The target, nitrogen utilization protein B from Candidatus Pelagibacteraceae, has the sequence: MKSRTRTKLVQKIYEKTKNPDGVIDFGKDPYIRHIKKVFKGYFEQEEQLNEILSKSLSNEIKQKNLDSLLNIILKTSIYELKFCEKIPFKVVINQYLDVTAQFYGNDQKRLVNGVLDNVAKSINLSN

The starting binder, a nanobody (VHH), has the sequence: QVQLVESGGGLVQAGDSLRLSCAASGRTDSLFAMGWFRQAPGKERERVASIILRDSSTDYADSVKGRFTISRDNAKRTLYLQMNTLKPEDTAVYYCAALDRDGDRYWGQGTQVTVSS

The two are predicted to dock like this:
């Protein structure tokens, strides 16, 4: 799955968050089943994703102070790391660094990389 | 499709201001975000500023924070970059970019900004 597809997924989650009553059209995509799974799973697991993200941030960074889209990128990527076990962690991390680069600069990319590395290590230790 | 046309580039002195414009046409109702990128000779293209069109949420590269401002007009078909306190290191070709709701990226042809000391 390409970073273009993950960019679209993050954008759709952003749109749904900003307009909960809106209908989301995913269009055509070779990975449409995966996109829909992650989209649905994001909202179903959002409380757990918030908890994982909060624990993965440094003490000086509060989740509520993160930009809204950055928060979504982080939680979407955490969902894929935790629940999409067939995808190698390095692929997920690199793809979401590419998504982050569409919107942000190096500080945000370093934050995303650090958080996702921590989550990946935590998942490996509990297995 | 979306077409993007930049204007407003030129040669200026360090400390000067410039305002870049980007006229968007075509399927502009399909856009999620717009932004400005720049590329200096021999360097990779880098993101300068971005805006999410739904809510006007903005973000800036650290190197331009406090000096550059991204904005758009009331018709929301023209994107601006106000560049204040220009430095020689701001010299680059500046590109308008758009990202549609399918995650596809569109680029303008670029406008040269040259800042002499």
């Amino acid at each position: 799955m390409k970073s273009r597809t993950r960019t679209k997924l993050v954008q759709k989650i952003y749109e749904k968050t900003k307009n909960p009553d809106g209908v989301i059209d995913f269009g055509k995509d070779p990975y449409i089943r995966h996109i829909k799974k992650v989209f649905k799973g994001y909202f179903e697991q959002e409380e757990q994703l918030n908890e994982i993200l909060s624990k993965s941030l440094s003490n000086e960074i509060k989740q509520k102070n993160l930009d809204s889209l950055l928060n979504i990128i982080l939680k979407t990527s955490i969902y894929e790391l935790k629940f999409c076990e067939k995808i190698p962690f390095k692929v997920v991390i690199n793809q979401y660094l590419d998504v982050t680069a569409q919107f942000y600069g190096n500080d945000q990319k370093r934050l995303v990389n650090g958080v996702l590395d921590n989550v990946a290590k935590s998942i490996n230790l509990s297995n | 499709q979306v077409q993007l046309v930049e204007s407003g580039g030129g040669l200026v002195q360090a400390g000067d201001s410039l305002r870049l414009s980007c006229a968007a046409s075509g399927r502009t109702d399909s856009l999620f975000a717009m932004g400005w990128f720049r590329q200096a000779p021999g360097k990779e293209r880098e993101r300068v500023a971005s805006i999410i069109l739904r809510d006007s949420s903005t973000d800036y590269a650290d190197s331009v924070k406090g000096r550059f401002t991204i904005s758009r007009d009331n018709a929301k078909r023209t994107l601006y970059l106000q560049m204040n306190t220009l430095k020689p290191e701001d010299t680059a070709v500046y590109y308008c970019a758009a990202l549609d709701r399918d995650g596809d990226r569109y680029w303008g042809q670029g406008t040269q900004v040259t800042v002499s000391s």

Residues are numbered sequentially along each chain, without an antibody numbering scheme. No binding measurements enter this account, and every structure and effect is a computed prediction.

The site is largely helical. One stretch of the target presents Arg4, Thr7, Lys8, Gln11, Tyr14, Glu15 and Lys18, and another contributes Gln102 and Phe103, followed by Tyr104 in a loop. In the starting model, Phe32 of the binder's CDR1 rests against target Gln11, Tyr14 and Phe103. CDR2 lies over Tyr14, Lys18 and Leu69 and extends to Phe103 and Tyr104, while CDR3 spans the surface from Arg4 to Glu15 and also reaches Gln102 and Phe103. Each mutant carries one substitution in the binder and is compared with the template, the best design up to that point, which is initially the starting sequence.

In the event of R105M, predicted affinity for the target stays about the same. Binder Arg105, in CDR3, hydrogen-bonds to the side chain and backbone of target Gln102, whereas methionine simply lies against that residue. The even result suggests that these bonds contribute little net benefit, or that nonpolar contact can replace them. The template is unchanged.

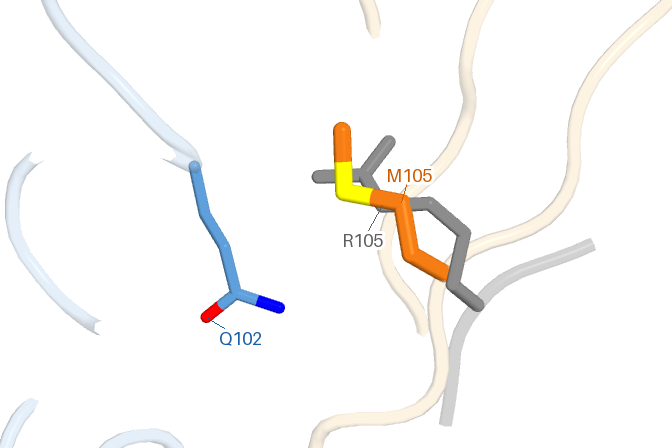
Close-up of R105M beside target Gln102, with the old side chain in gray, the new one in orange and target residues in blue. The close-ups each come from a single predicted structure, whose polar contacts are dashed; the text counts only contacts that most of the models share.

Should the binder carry D102Y, its affinity is expected to fall sharply. Asp102 of CDR3 sits against target Lys8; tyrosine gives up that contact and makes a backbone hydrogen bond to target Arg4. A small acidic residue probably suits this basic patch better than a large neutral ring, and the aspartate is kept.

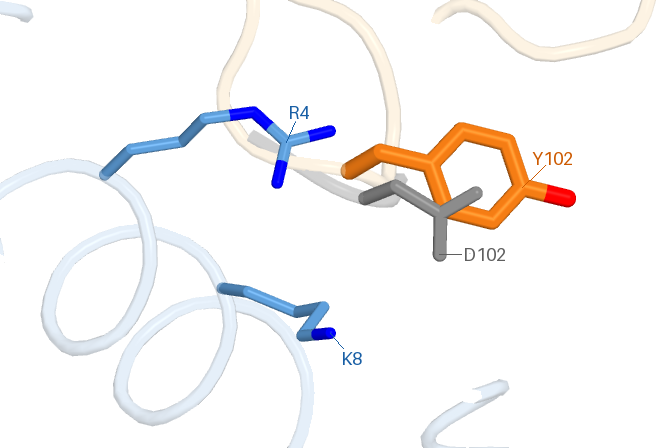
Close-up of D102Y with target Arg4 and Lys8.

Under R105L, the modelled interface becomes weaker, so the substitution is dropped. Leucine loses arginine's hydrogen bonds to target Gln102 and scarcely reaches it. Since methionine is tolerated without those bonds, the shorter, branched shape of leucine may be the difficulty.

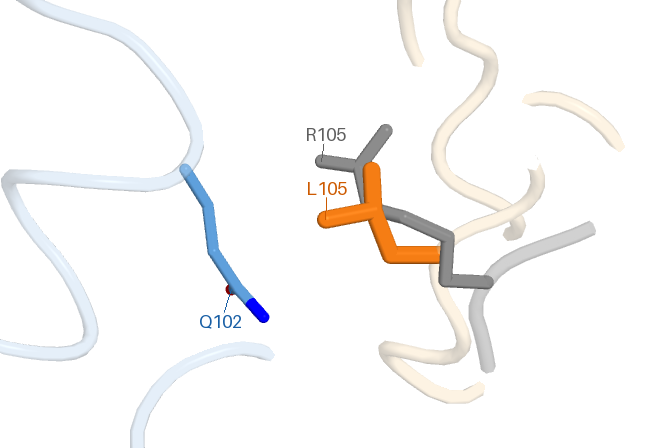
Close-up of R105L with target Gln102.

If the binder undergoes D100W, its complex with the target is predicted to form much less readily. This CDR3 position hydrogen-bonds to target Gln11 through its backbone both before and after the change, and the indole finds no partner on the target. Elsewhere, binder Ser50, Arg54 and Asp59 lose contacts while Leu99 and Asp102 gain others. The large ring may disturb the seating of the loop, and Asp100 remains.

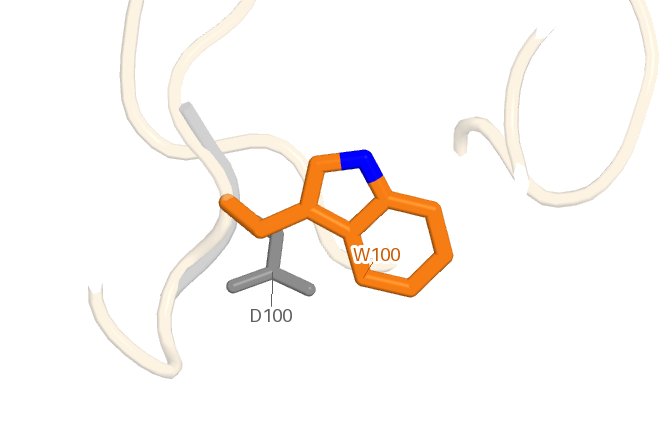
Close-up of D100W, with no target residue near enough to be drawn.

With R54L, affinity for the target is predicted to increase. Arg54 of CDR2 lies against target Lys18, placing like charges together. Leucine removes that charge and packs against both Glu15 and Lys18, whose methylene groups can offer a nonpolar surface. These changes apparently outweigh the loss of binder Ser50's hydrogen bond to target Phe103 and a shift of binder Asp59 from target Tyr104 toward the similarly charged Asp67. The R54L mutant becomes the template.

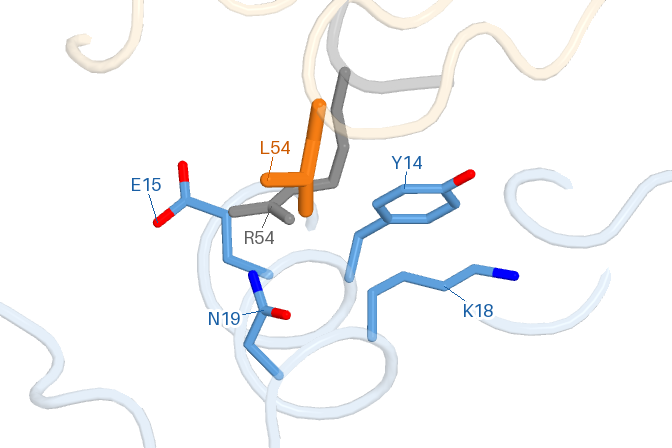
Close-up of R54L with target Tyr14, Glu15, Lys18 and Asn19.

Should the binder carry G103N, its computed affinity drops steeply. Gly103 of CDR3 only grazes target Arg4, Thr7 and Gln11. Asparagine presses against Arg4 and Thr7, and the backbone bond from binder Arg101 to target Gln11 disappears. The loop may run too close to the helix to admit a side chain of this size, so glycine is retained.

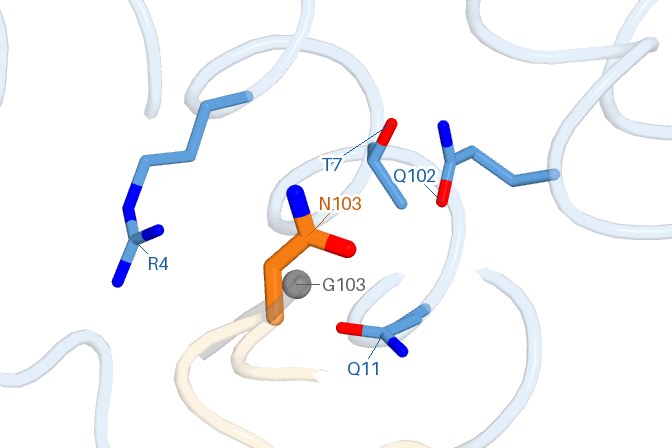
Close-up of G103N with target Arg4, Thr7, Gln11 and Gln102.

Under R105Y, the predicted interface weakens. Tyrosine preserves the packing against target Gln102 and the hydrogen bond to its backbone, but not the bond to its side chain. Methionine does without that bond too, so an awkward fit of the rigid ring is the likelier cause. The template keeps its arginine.

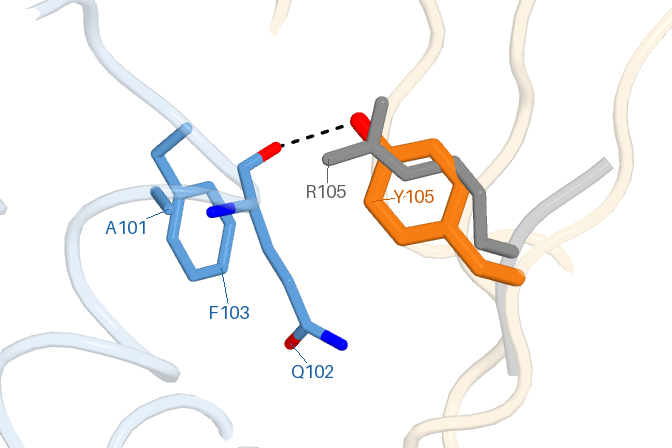
Close-up of R105Y with target Ala101, Gln102 and Phe103.

If the binder undergoes R105S, the complex is expected to form about as readily, and the template stands. Serine all but abandons target Gln102, while binder Ala33 and Phe37 come into contact with target Phe103, and Phe37 also with Tyr104, which may compensate. Position 105 thus appears to accept small or flexible side chains more easily than branched or aromatic ones.

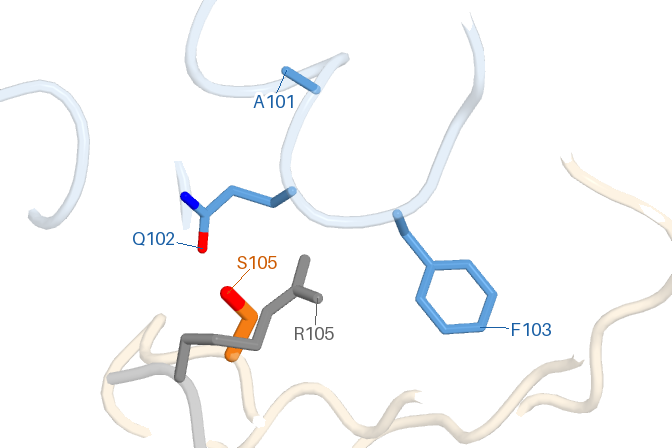
Close-up of R105S with target Ala101, Gln102 and Phe103.

In the event of D59P, predicted affinity decreases. Asp59 of CDR2 lies against target Asp67, and proline relieves this pairing of like charges but makes no lasting contact of its own. Binder Ile52 also loses its hold on target Leu69. Proline's constrained backbone may cost more than removing the charge saves, and the substitution is not adopted.

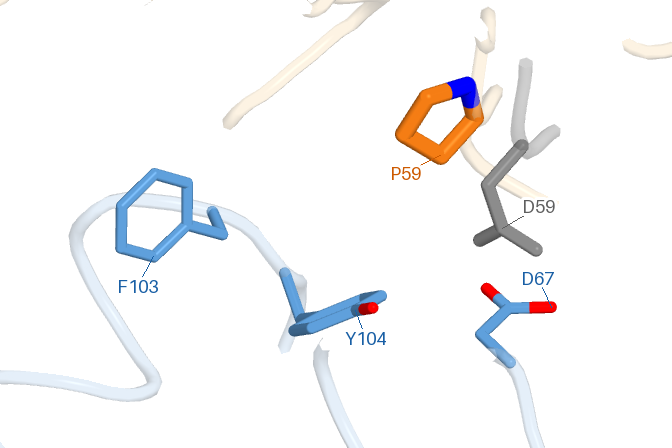
Close-up of D59P with target Asp67, Phe103 and Tyr104.

Should the binder carry D104S, its affinity is predicted to hold roughly steady. Asp104 of CDR3 forms a salt bridge with target Arg4, which serine hardly touches. Binder Arg101 meanwhile trades its backbone bond to target Gln11 for a salt bridge with Glu15. The ion pair with Arg4 seems dispensable, perhaps because water competes for both charges, but the template gains nothing and is left as it is.

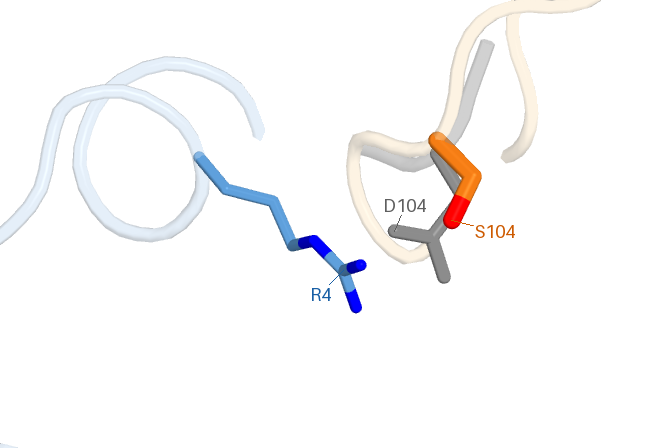
Close-up of D104S with target Arg4.

Under I52Y, the modelled interface becomes neither clearly stronger nor weaker. Ile52 of CDR2 packs against target Tyr14 and Leu69. Tyrosine maintains these contacts and adds hydrogen bonds to target Asp67 and Tyr104, but binder Asp55, Arg101 and Arg105 each give up an interaction as others form. There appears to be room for the ring, with gains and losses cancelling, and isoleucine stays.

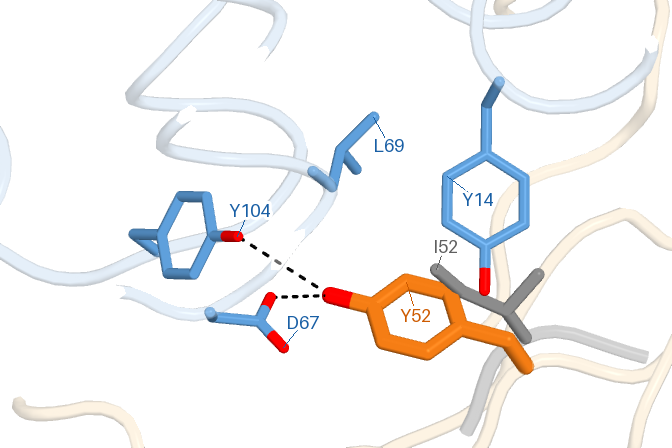
Close-up of I52Y with target Tyr14, Asp67, Leu69 and Tyr104.

If the binder undergoes G103F, the complex is predicted to form far less readily, and the mutant is set aside. Like asparagine, phenylalanine bears on target Arg4 and Thr7 where glycine only brushes them, and binder Arg101 again loses its backbone bond to target Gln11. A similar penalty from a polar and a nonpolar residue points to crowding as the cause.

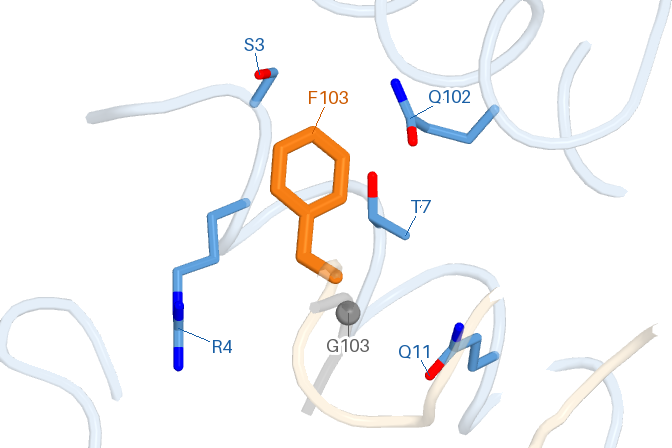
Close-up of G103F with target Ser3, Arg4, Thr7, Gln11 and Gln102.

With L54I, computed affinity stays essentially level. Isoleucine retains leucine's contacts with target Glu15 and Lys18 and also reaches Tyr14. This patch seems to favor an aliphatic side chain without much regard to where it branches. Leucine continues in the template.

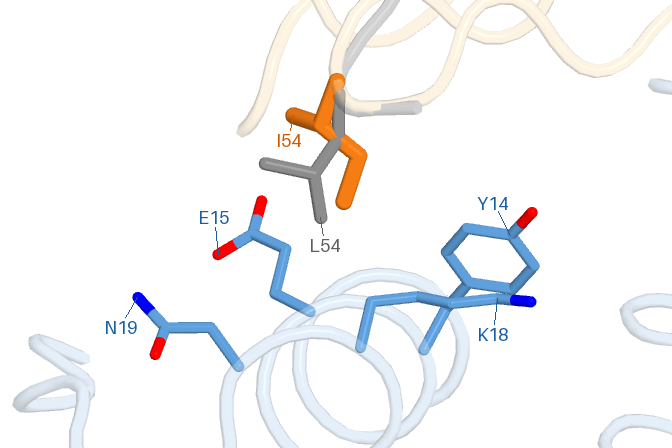
Close-up of L54I with target Tyr14, Glu15, Lys18 and Asn19.

Should the binder carry D55G, its affinity is expected to fall markedly. Asp55 of CDR2 rests on target Tyr14, hydrogen-bonds to it and forms a salt bridge with Lys18. Glycine supplies none of these interactions and may also loosen the loop. The aspartate, which probably anchors CDR2 to the helix, is preserved.

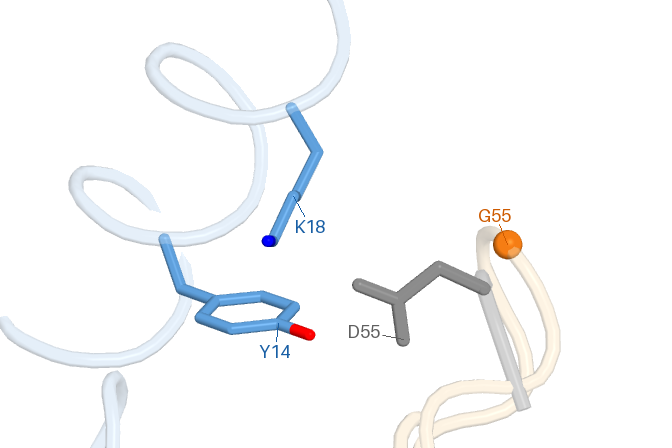
Close-up of D55G with target Tyr14 and Lys18.

Under R101W, the predicted interface becomes stronger. In the template, Arg101 of CDR3 holds target Gln11 through a backbone hydrogen bond, and its salt bridge with Glu15 comes and goes among the models. Tryptophan instead packs against both residues. Binder Leu54 also gains contact with target Tyr14, and binder Arg105 bonds to the backbone of target Ala101. A broad ring plausibly covers this part of the helix better than a mobile charged chain. The substitution is carried forward, making R54L/R101W the template.

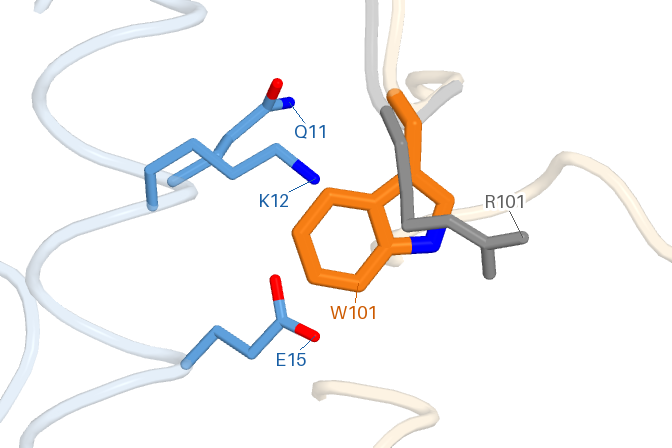
Close-up of R101W with target Gln11, Lys12 and Glu15.

If the binder undergoes L99P, the complex is expected to form much less readily. Leu99 of CDR3 nestles among target Thr7, Gln102 and Phe103, whereas proline keeps no consistent contact, and the binder shifts on the target. Binder Phe32, Glu44 and Arg47 lose interactions as CDR2 makes new ones with target Asp67 and Ser68. Lost packing and a restricted backbone may both contribute, and the template retains leucine.

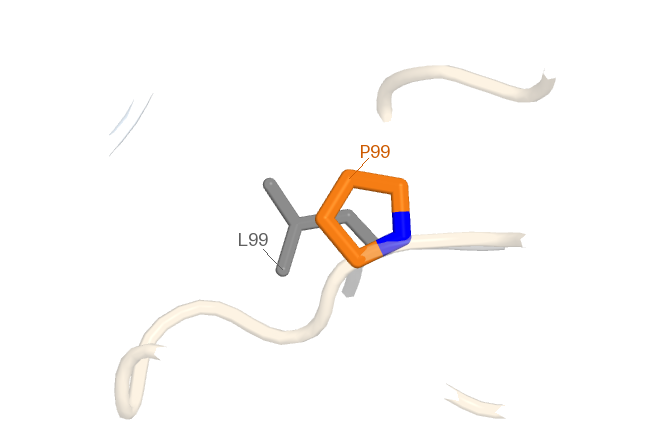
Close-up of L99P, with the old binder laid onto the new pose and no target residue near enough to be drawn.

In the event of G103A, predicted affinity changes little, and the template keeps glycine. The methyl group meets target Arg4 and Thr7 more firmly than glycine does, while binder Leu99 loses contact with Thr7. Together with the asparagine and phenylalanine mutants, this suggests a gap wide enough for a methyl group and little more.

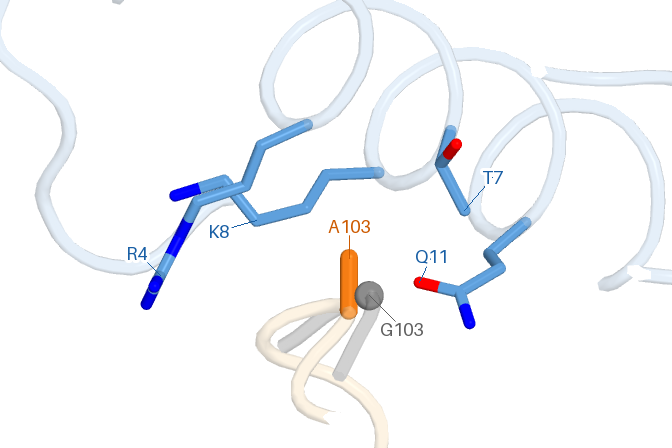
Close-up of G103A with target Arg4, Thr7, Lys8 and Gln11.

Should the binder carry D104N, its modelled affinity remains about the same. Asparagine resembles aspartate in shape but lacks its charge, and the salt bridge with target Arg4 gives way to a glancing contact. As with serine, the bridge appears to matter little, and the template is unaltered.

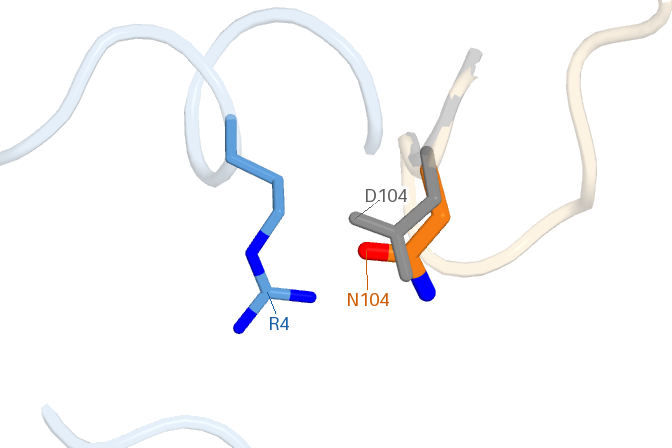
Close-up of D104N with target Arg4.

The best design overall is R54L/R101W, which has a confidently modelled interface and is predicted to bind far better than the starting nanobody. Its sequence is: QVQLVESGGGLVQAGDSLRLSCAASGRTDSLFAMGWFRQAPGKERERVASIILLDSSTDYADSVKGRFTISRDNAKRTLYLQMNTLKPEDTAVYYCAALDWDGDRYWGQGTQVTVSS

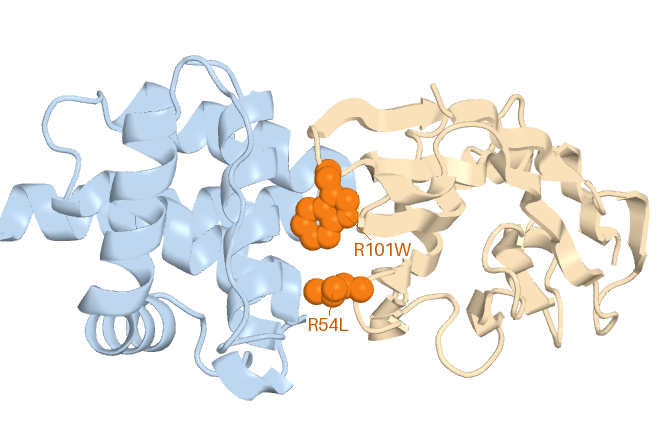
The whole final complex, with the target in pale blue, the binder in pale orange and the substituted side chains Leu54 and Trp101 as orange spheres.

The predictions favor a binder that covers the target helix from Gln11 to Lys18 with nonpolar side chains in place of arginines: leucine or isoleucine at position 54, over Tyr14, Glu15 and Lys18, and tryptophan at 101, over Gln11 and Glu15. They also favor keeping binder Asp55 for its polar hold on target Tyr14 and Lys18, and binder Leu99 for its packing against target Thr7, Gln102 and Phe103. Binder Phe32 and Ile52 complete the nonpolar contact around target Tyr14, although the former is untested and the latter can be tyrosine.

Where CDR3 passes target Arg4 and Thr7, the models call for glycine or alanine at binder position 103, and they prefer aspartate to the aromatic residues tried at 100 and 102. Binder position 104 can forgo its charge, and 105 accepts arginine, methionine or serine. The changes to avoid, on these predictions, are added bulk at 100, 102 or 103, leucine or tyrosine at 105, proline at 59 or 99, and removal of the side chain at 55.